# Mutating a nanobody against an Arabidopsis TFIIS N-terminal domain

The starting design is a nanobody lying across the helices of an Arabidopsis TFIIS N-terminal domain-containing protein. Every structure and outcome here is computed, and none has been tested at the bench.

Target: MQKQEFLELFKAAQRAAKYASDENSPEVSRCIQFVKRLKEAPASLDCDVVVNTNSIGNGIRFLRDHKNPLIRSEAELLSDLWLKYLYATGRKQKSTDSV

Starting nanobody: QVQLQESGGGLVQAGGSLRLSCAASGTVYNILVMGWYRQAPGKEREFVATITSSGSTSYADSVKGRFTISRDNAKNTVYLQMNSLKPEDTAVYYCAVLQESPGGSTRLKAYWGQGTQVTVSS

Predicted structure:
């Protein structure tokens, strides 16, 4: 999976979620599928996207605050996975760099 | 930038308990996830537990039922209550935070603490 494909899937998940309700529907299922595919991306790709791409925070917040509980749950799993990857890849970076 | 200050580590007998704390300070915006990782000598760093801003938790299988993660949103502090400690829990425990970047870009950035030693003697 390339960075452009990742970004297109993330936007597609948000678009499906925009038309989803709190009930089961095709849009809920599509959103869940897209988020699950994002979780299968290589860790290095996830790390590059989440630290270098504007609006990732807005997108993940939209999904995590969604009225549908299945969408919220999948989005929380995705952000949890991102922390795990970023911790693993950022072992050489220090958290105490302040200015 | 975010500073993470860990505390609560130490030496404890097997079967004992410790409570770790990690306070996030500095340019704290929207913290999405806080968590704990550990690294034993000669081993790779492993996931222990995470908690999201909504309170959703995740645990490694090796600590489920013995460890409890919690957070105090008002203090931007995460806790790890470690019960029924075993010698294999001996490690340096690292706090980690995922938040949105400062300055409105809404990129994500992770921060890591310096670690606190936990030693469980048999």

Numbering runs sequentially along each chain, not by an antibody scheme. The binder's CDR2 hydrogen-bonds to an acidic patch, target E76 and D80, while CDR1 sits by target R64 and S79. CDR3 runs along target V50 to R61 and covers W82, L83 and L86 on the neighboring helix. Framework residues Y37, R45, Y94 and W112 gather around target Y87. All mutations are in the binder.

## T52H, S56R, S105Y

In CDR2, T52 grazes target R64 and E76, and S56 hydrogen-bonds to E76. In CDR3, S105 brushes target N54 and S55. The mutant is a predicted gain and becomes the incumbent.

H52 hydrogen-bonds to target D80 and the E76 backbone, R56 forms salt bridges with both acids, and Y105 rests against target N54. Fuller engagement of the acidic patch plausibly helps, though the credit cannot be divided.

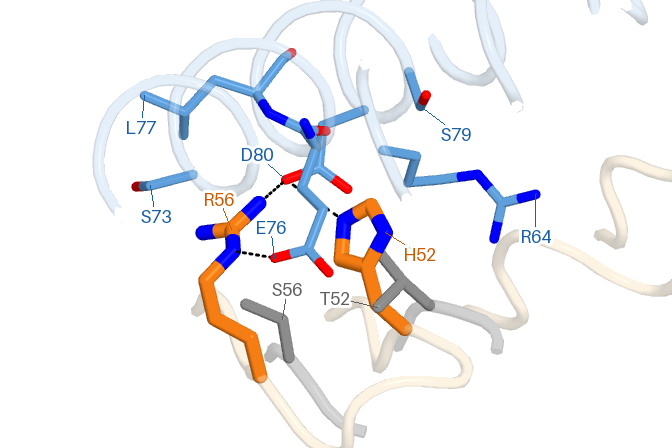
T52H and S56R near target E76 and D80, with old side chains in gray, new ones in orange and target residues in blue. The close-ups each come from a single predicted structure, whose polar contacts are dashed; the description keeps to bonds found in a majority of the models.

## L32Y, T50D, S54F

L32 leans on target R64, while T50 and S54 hydrogen-bond to target D80 and E76, respectively. The result is a large predicted loss, without a reliable binding mode. Aspartate would put negative charge beside D80, and phenylalanine cannot replace serine's hydrogen bond, so either could be responsible.

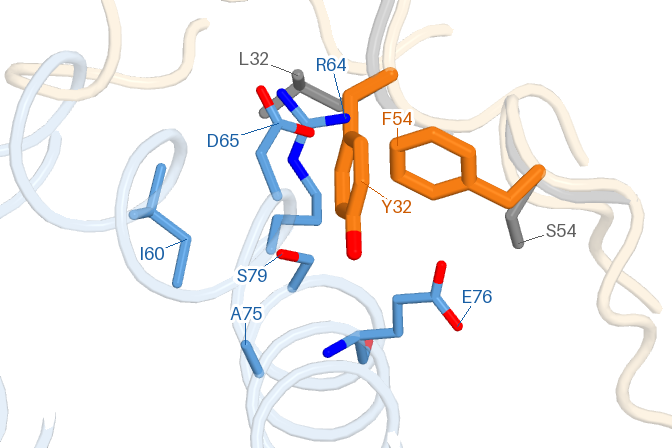
L32Y and S54F overlaid on the incumbent's pose, near target I60, R64 and E76.

## L98F, E100N, L108I

L98 contacts target S79 and L83, E100 pairs with target R61, and L108 nestles among target V50, I56, G57, I60 and W82. This set is predicted to be strongly deleterious, and its placement is uncertain. Reshaping both leucines may spoil the hydrophobic fit just as the salt bridge is removed.

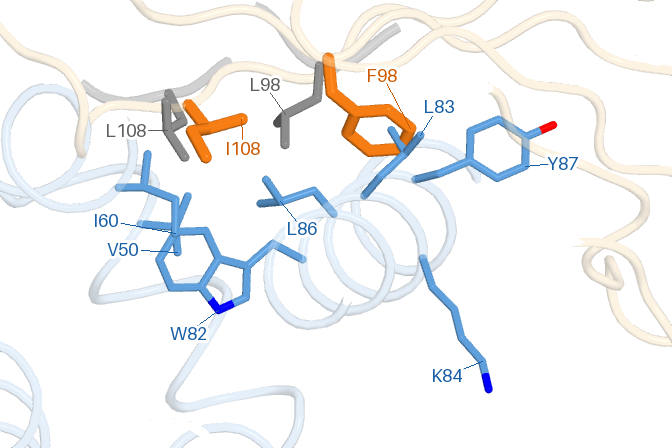
L108I and L98F overlaid on the incumbent's pose, near target V50, I60, W82 and L83.

## H52K, R56L, T106Y

H52 and R56 both engage target E76 and D80, and T106 makes backbone hydrogen bonds with target N54 and G57. A large predicted loss follows, with no trustworthy pose. Lysine may not reproduce histidine's bonding geometry, and leucine offers the acids no polar partner.

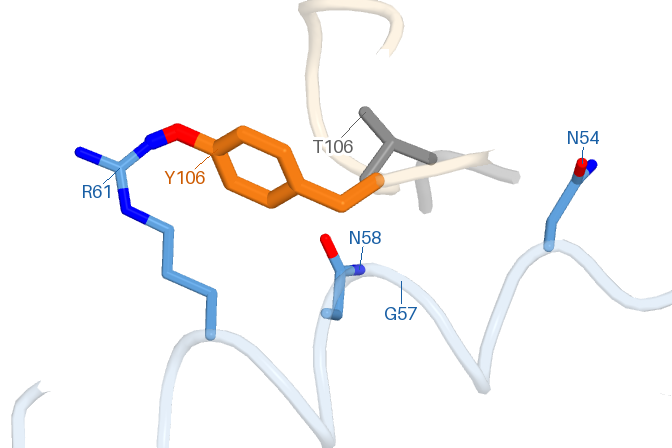
T106Y beside target N54, G57, N58 and R61.

## N30L, L32Y, R56F

N30 only skims target R61, L32 touches target R64, and R56 bridges target E76 and D80. The combination is predicted to be highly deleterious and cannot be placed with confidence. An oily ring seems a poor match for two carboxylates, although L32Y, present in an earlier loss, is also suspect.

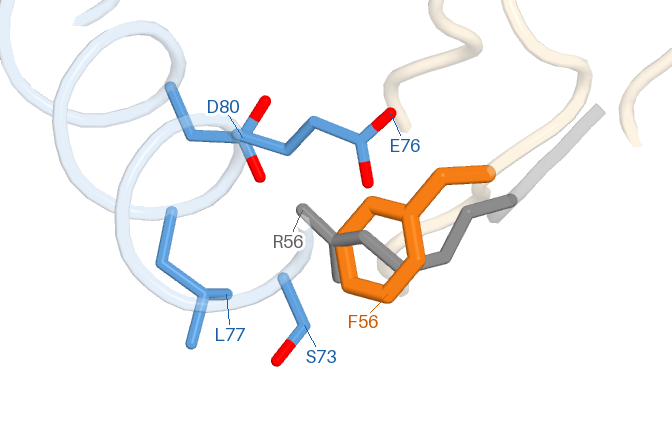
R56F beside target S73, E76, L77 and D80.

## L32V, H52P, T106P

L32 meets target R64, H52 bonds to target E76 and D80, and T106 pairs with the target backbone at N54 and G57. The predicted loss is large, and no dependable pose emerges. Proline lacks a backbone NH and restricts loop shape, so it could disrupt both CDR2 and CDR3.

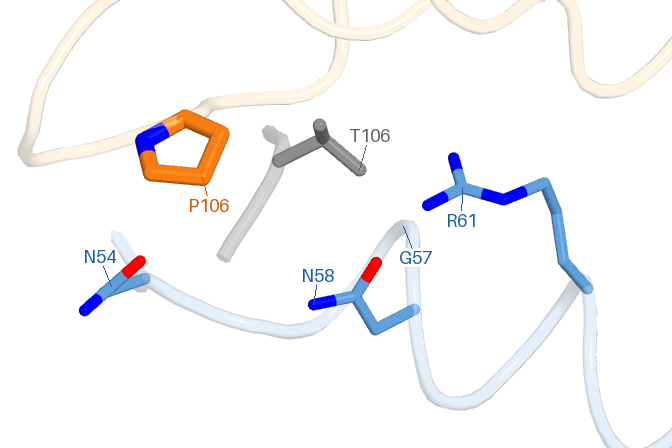
T106P beside target N54, G57, N58 and R61.

## L32G, V33A, A96M

L32 lies against target R64, V33 against target S79 and L83, and A96 against target L83 and Y87. These mutations are predicted to be severely deleterious, leaving the pose unresolved. Trimming CDR1 probably removes useful packing, while methionine may crowd a space that suits alanine.

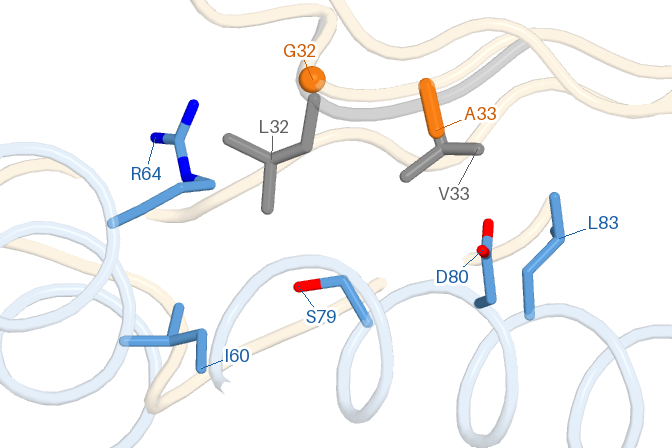
V33A and L32G overlaid on the incumbent's pose, near target R64, S79 and L83.

## H52T, Y105S, A110P

H52 bonds to target E76 and D80, Y105 touches target N54, and A110 touches target L86. The mutant is a predicted loss.

T52 still meets E76 but loses the hydrogen bonds, and S105 makes only glancing contact. P110 adds target V51, while binder R45 lets go of target A88. The two reversions likely give up useful contacts, though proline could also carry a cost.

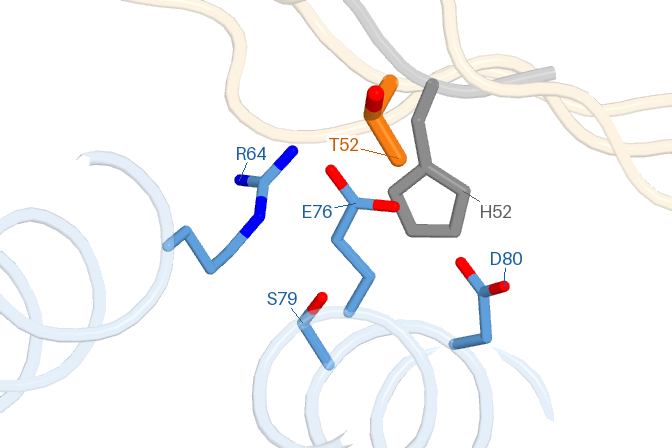
H52T beside target R64, E76, S79 and D80.

## R56K, V97L, T106I

R56 forms salt bridges with target E76 and D80, V97 is at the fringe of target L83, and T106 bonds to the target backbone at N54 and G57. Together they are predicted to be beneficial, and this mutant takes over as the incumbent.

K56 lies along target E76 and L77 without the salt bridges, which suggests they are dispensable. L97 remains peripheral. I106 contacts target G57, N58 and R61, with a hydrogen bond from its backbone to N58. That extra packing is a possible source of the gain.

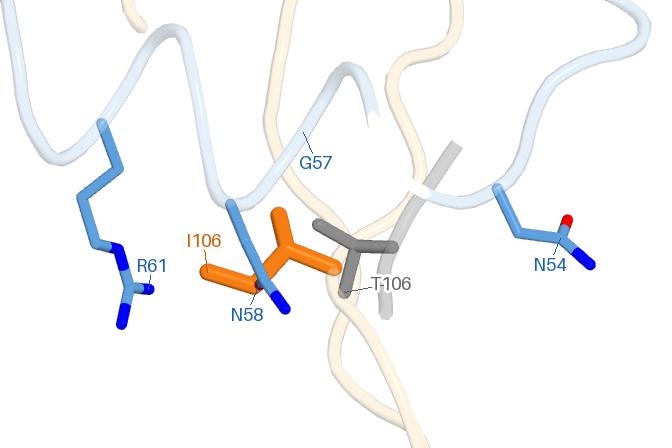
T106I beside target N54, G57, N58 and R61.

## S53R, K56R, E100W

S53 sits at the edge of target R64, K56 rests on target E76 and L77, and E100 forms a salt bridge with target R61. Here the predicted loss is large.

R56 regains its salt bridges and W100 lies on target G57 and R61, but R53 brings positive charge close to R64. Binder L32 and H52 both lose hydrogen bonds to R64. Repulsion is a reasonable, unproven explanation.

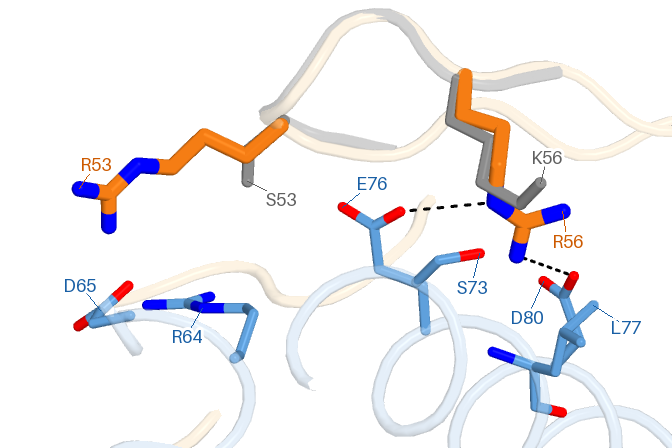
K56R and S53R near target R64, E76 and D80.

## L98H, Y105S, I106R

L98 covers target L83, Y105 touches target N54, and I106 spans target G57, N58 and R61. The mutant is predicted to be strongly deleterious, with no credible docking arrangement. Histidine puts a polar ring against a hydrophobic surface, and arginine at 106 may be repelled by R61.

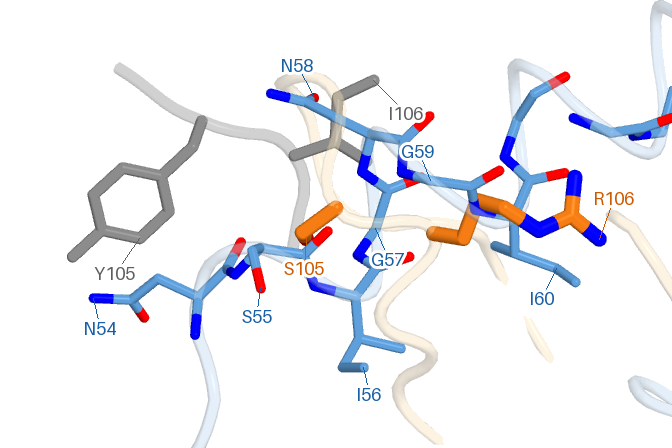
I106R and Y105S overlaid on the incumbent's pose, near target N54, N58 and R61.

## L32F, S58T, R107K

L32 contacts target R64, S58 hydrogen-bonds to target D80, and R107 hydrogen-bonds to target N54. These fairly conservative swaps give a predicted loss.

F32 keeps R64 and adds target I60, T58 retains the D80 bond, and K107 hardly reaches N54. The missing arginine bond may matter, but with contacts gained elsewhere, the interface does not clearly explain the result.

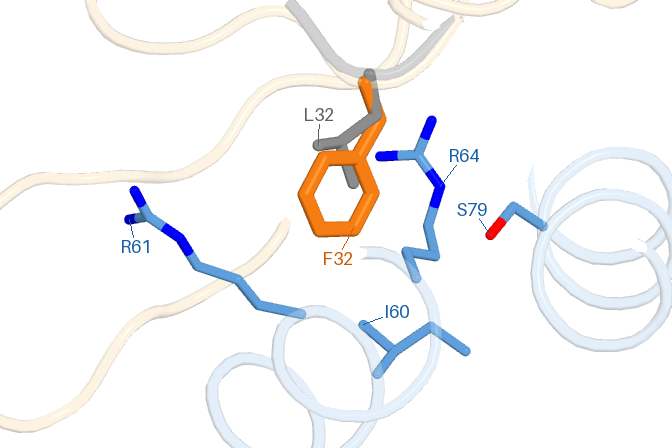
L32F beside target I60, R61, R64 and S79.

## S58H, L98W, R107Q

S58 bonds to target D80, L98 sits on target L83, and R107 bonds to target N54. The outcome is a large predicted loss, and the pose is too uncertain to interpret. Tryptophan may be too bulky at 98, consistent with the earlier mutants carrying rings there.

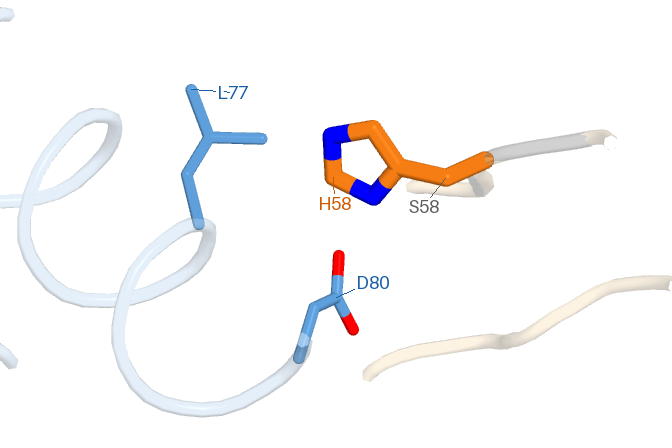
S58H overlaid on the incumbent's pose, near target L77 and D80.

## H52T, Y105S, I106T

H52 hydrogen-bonds to target R64, D80 and the E76 backbone. Y105 touches target N54, and I106 contacts target G57, N58 and R61. Restoring the starting residues is predicted to be strongly deleterious.

T52 engages only E76, S105 skims the surface, and T106 trades packing for backbone bonds to target I56 and G57. Binder S58 also loses target D80. The three larger side chains appear valuable as a group.

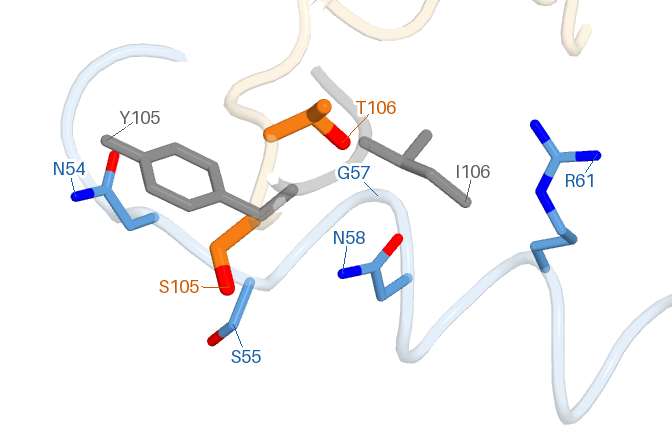
I106T and Y105S near target N54, G57, N58 and R61.

## K56R, A96P, L98F

K56 touches target E76 and L77, A96 touches target L83 and Y87, and L98 also meets L83. A large predicted loss results, without a well-defined pose. Arginine has been accommodated at 56 before, so a proline distorting the base of CDR3 or a ring at 98 seems the likelier cause.

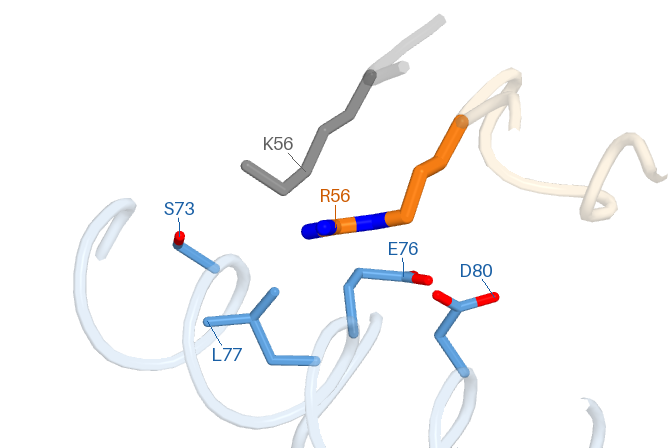
K56R beside target S73, E76, L77 and D80.

## K56S, L97G, E100W

K56 lies on target E76 and L77, L97 scarcely reaches target L83, and E100 pairs with target R61. The mutant is a predicted gain and replaces the incumbent.

S56 hydrogen-bonds to E76, and G97 stays marginal. W100 lies against target G57, R61 and R64 and hydrogen-bonds to the G57 backbone. Binder L32 moves from R64 to target I60 and S79. A broad indole can suit arginine side chains, but E100W also appeared in a large loss, so any benefit seems to depend on the accompanying mutations.

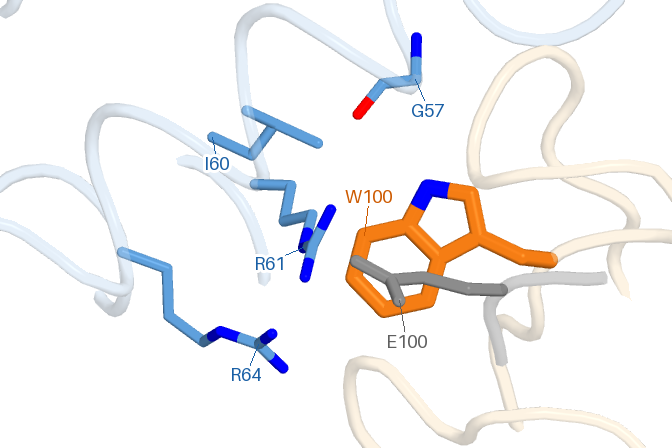
E100W beside target G57, I60, R61 and R64.

## S53R, S56R, S101R

S53 hydrogen-bonds to target R64, S56 to target E76, and S101 has no lasting target contact. The three arginines are predicted to be highly deleterious.

The pose shifts. R56 forms a salt bridge with E76 and R101 reaches target D97 and V99, but R53 only grazes R64, and CDR1 loses target I60 and S79. The new charge pairs apparently fail to compensate for the disturbed fit.

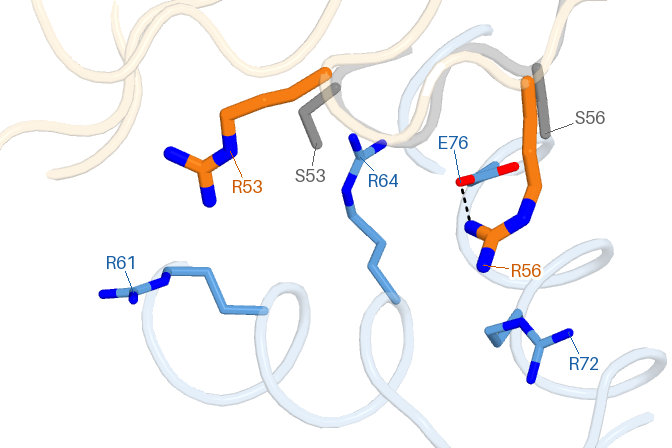
S56R and S53R near target R61, R64, R72 and E76.

## What this target wants from a binder

The best design is the K56S, L97G, E100W mutant, which differs from the start by T52H, V97G, E100W, S105Y and T106I. It represents a large predicted gain overall, although its modelled interface is only moderately confident.

Final nanobody: QVQLQESGGGLVQAGGSLRLSCAASGTVYNILVMGWYRQAPGKEREFVATIHSSGSTSYADSVKGRFTISRDNAKNTVYLQMNSLKPEDTAVYYCAGLQWSPGGYIRLKAYWGQGTQVTVSS

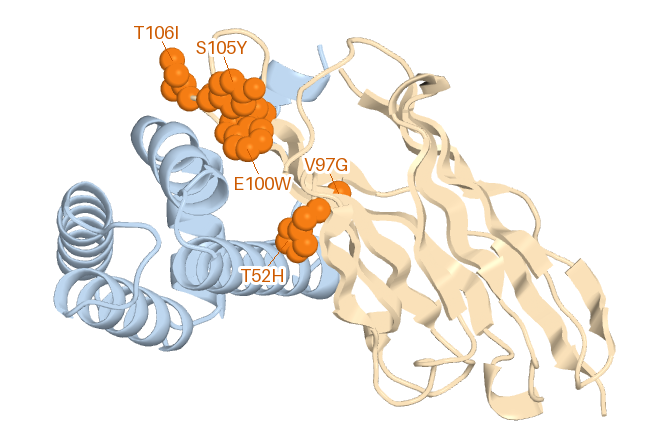
The final complex, with the target in pale blue, the binder in pale orange and side chains that differ from the start as orange spheres.

Since mutations always came in threes, these preferences are inferences. At target E76 and D80, the predictions favor hydrogen-bond donors: binder T50, H52, S54 and S56. Position 56 also accommodates lysine or arginine, but a salt bridge there appears unnecessary.

The hydrophobic surface of target V50, W82, L83 and L86 seems best matched by binder L98, L108 and A110, with L32 and V33 nearby. Target Y87 is enclosed by binder Y37, R45, Y94, A96 and W112.

Along target N54 to R64, the predictions favor binder W100, Y105 and I106 together, combining side-chain packing with hydrogen bonds to the target backbone. Small, polar S53 bonds to target R64, and R107 to the backbone of target V51.

The predictions disfavor mutants with rings at binder position 98, replacements for L32, prolines in the contacting loops, or hydrophobic or acidic side chains facing target E76 and D80. They also argue against arginine at binder positions 53 and 106, beside the target's own arginines.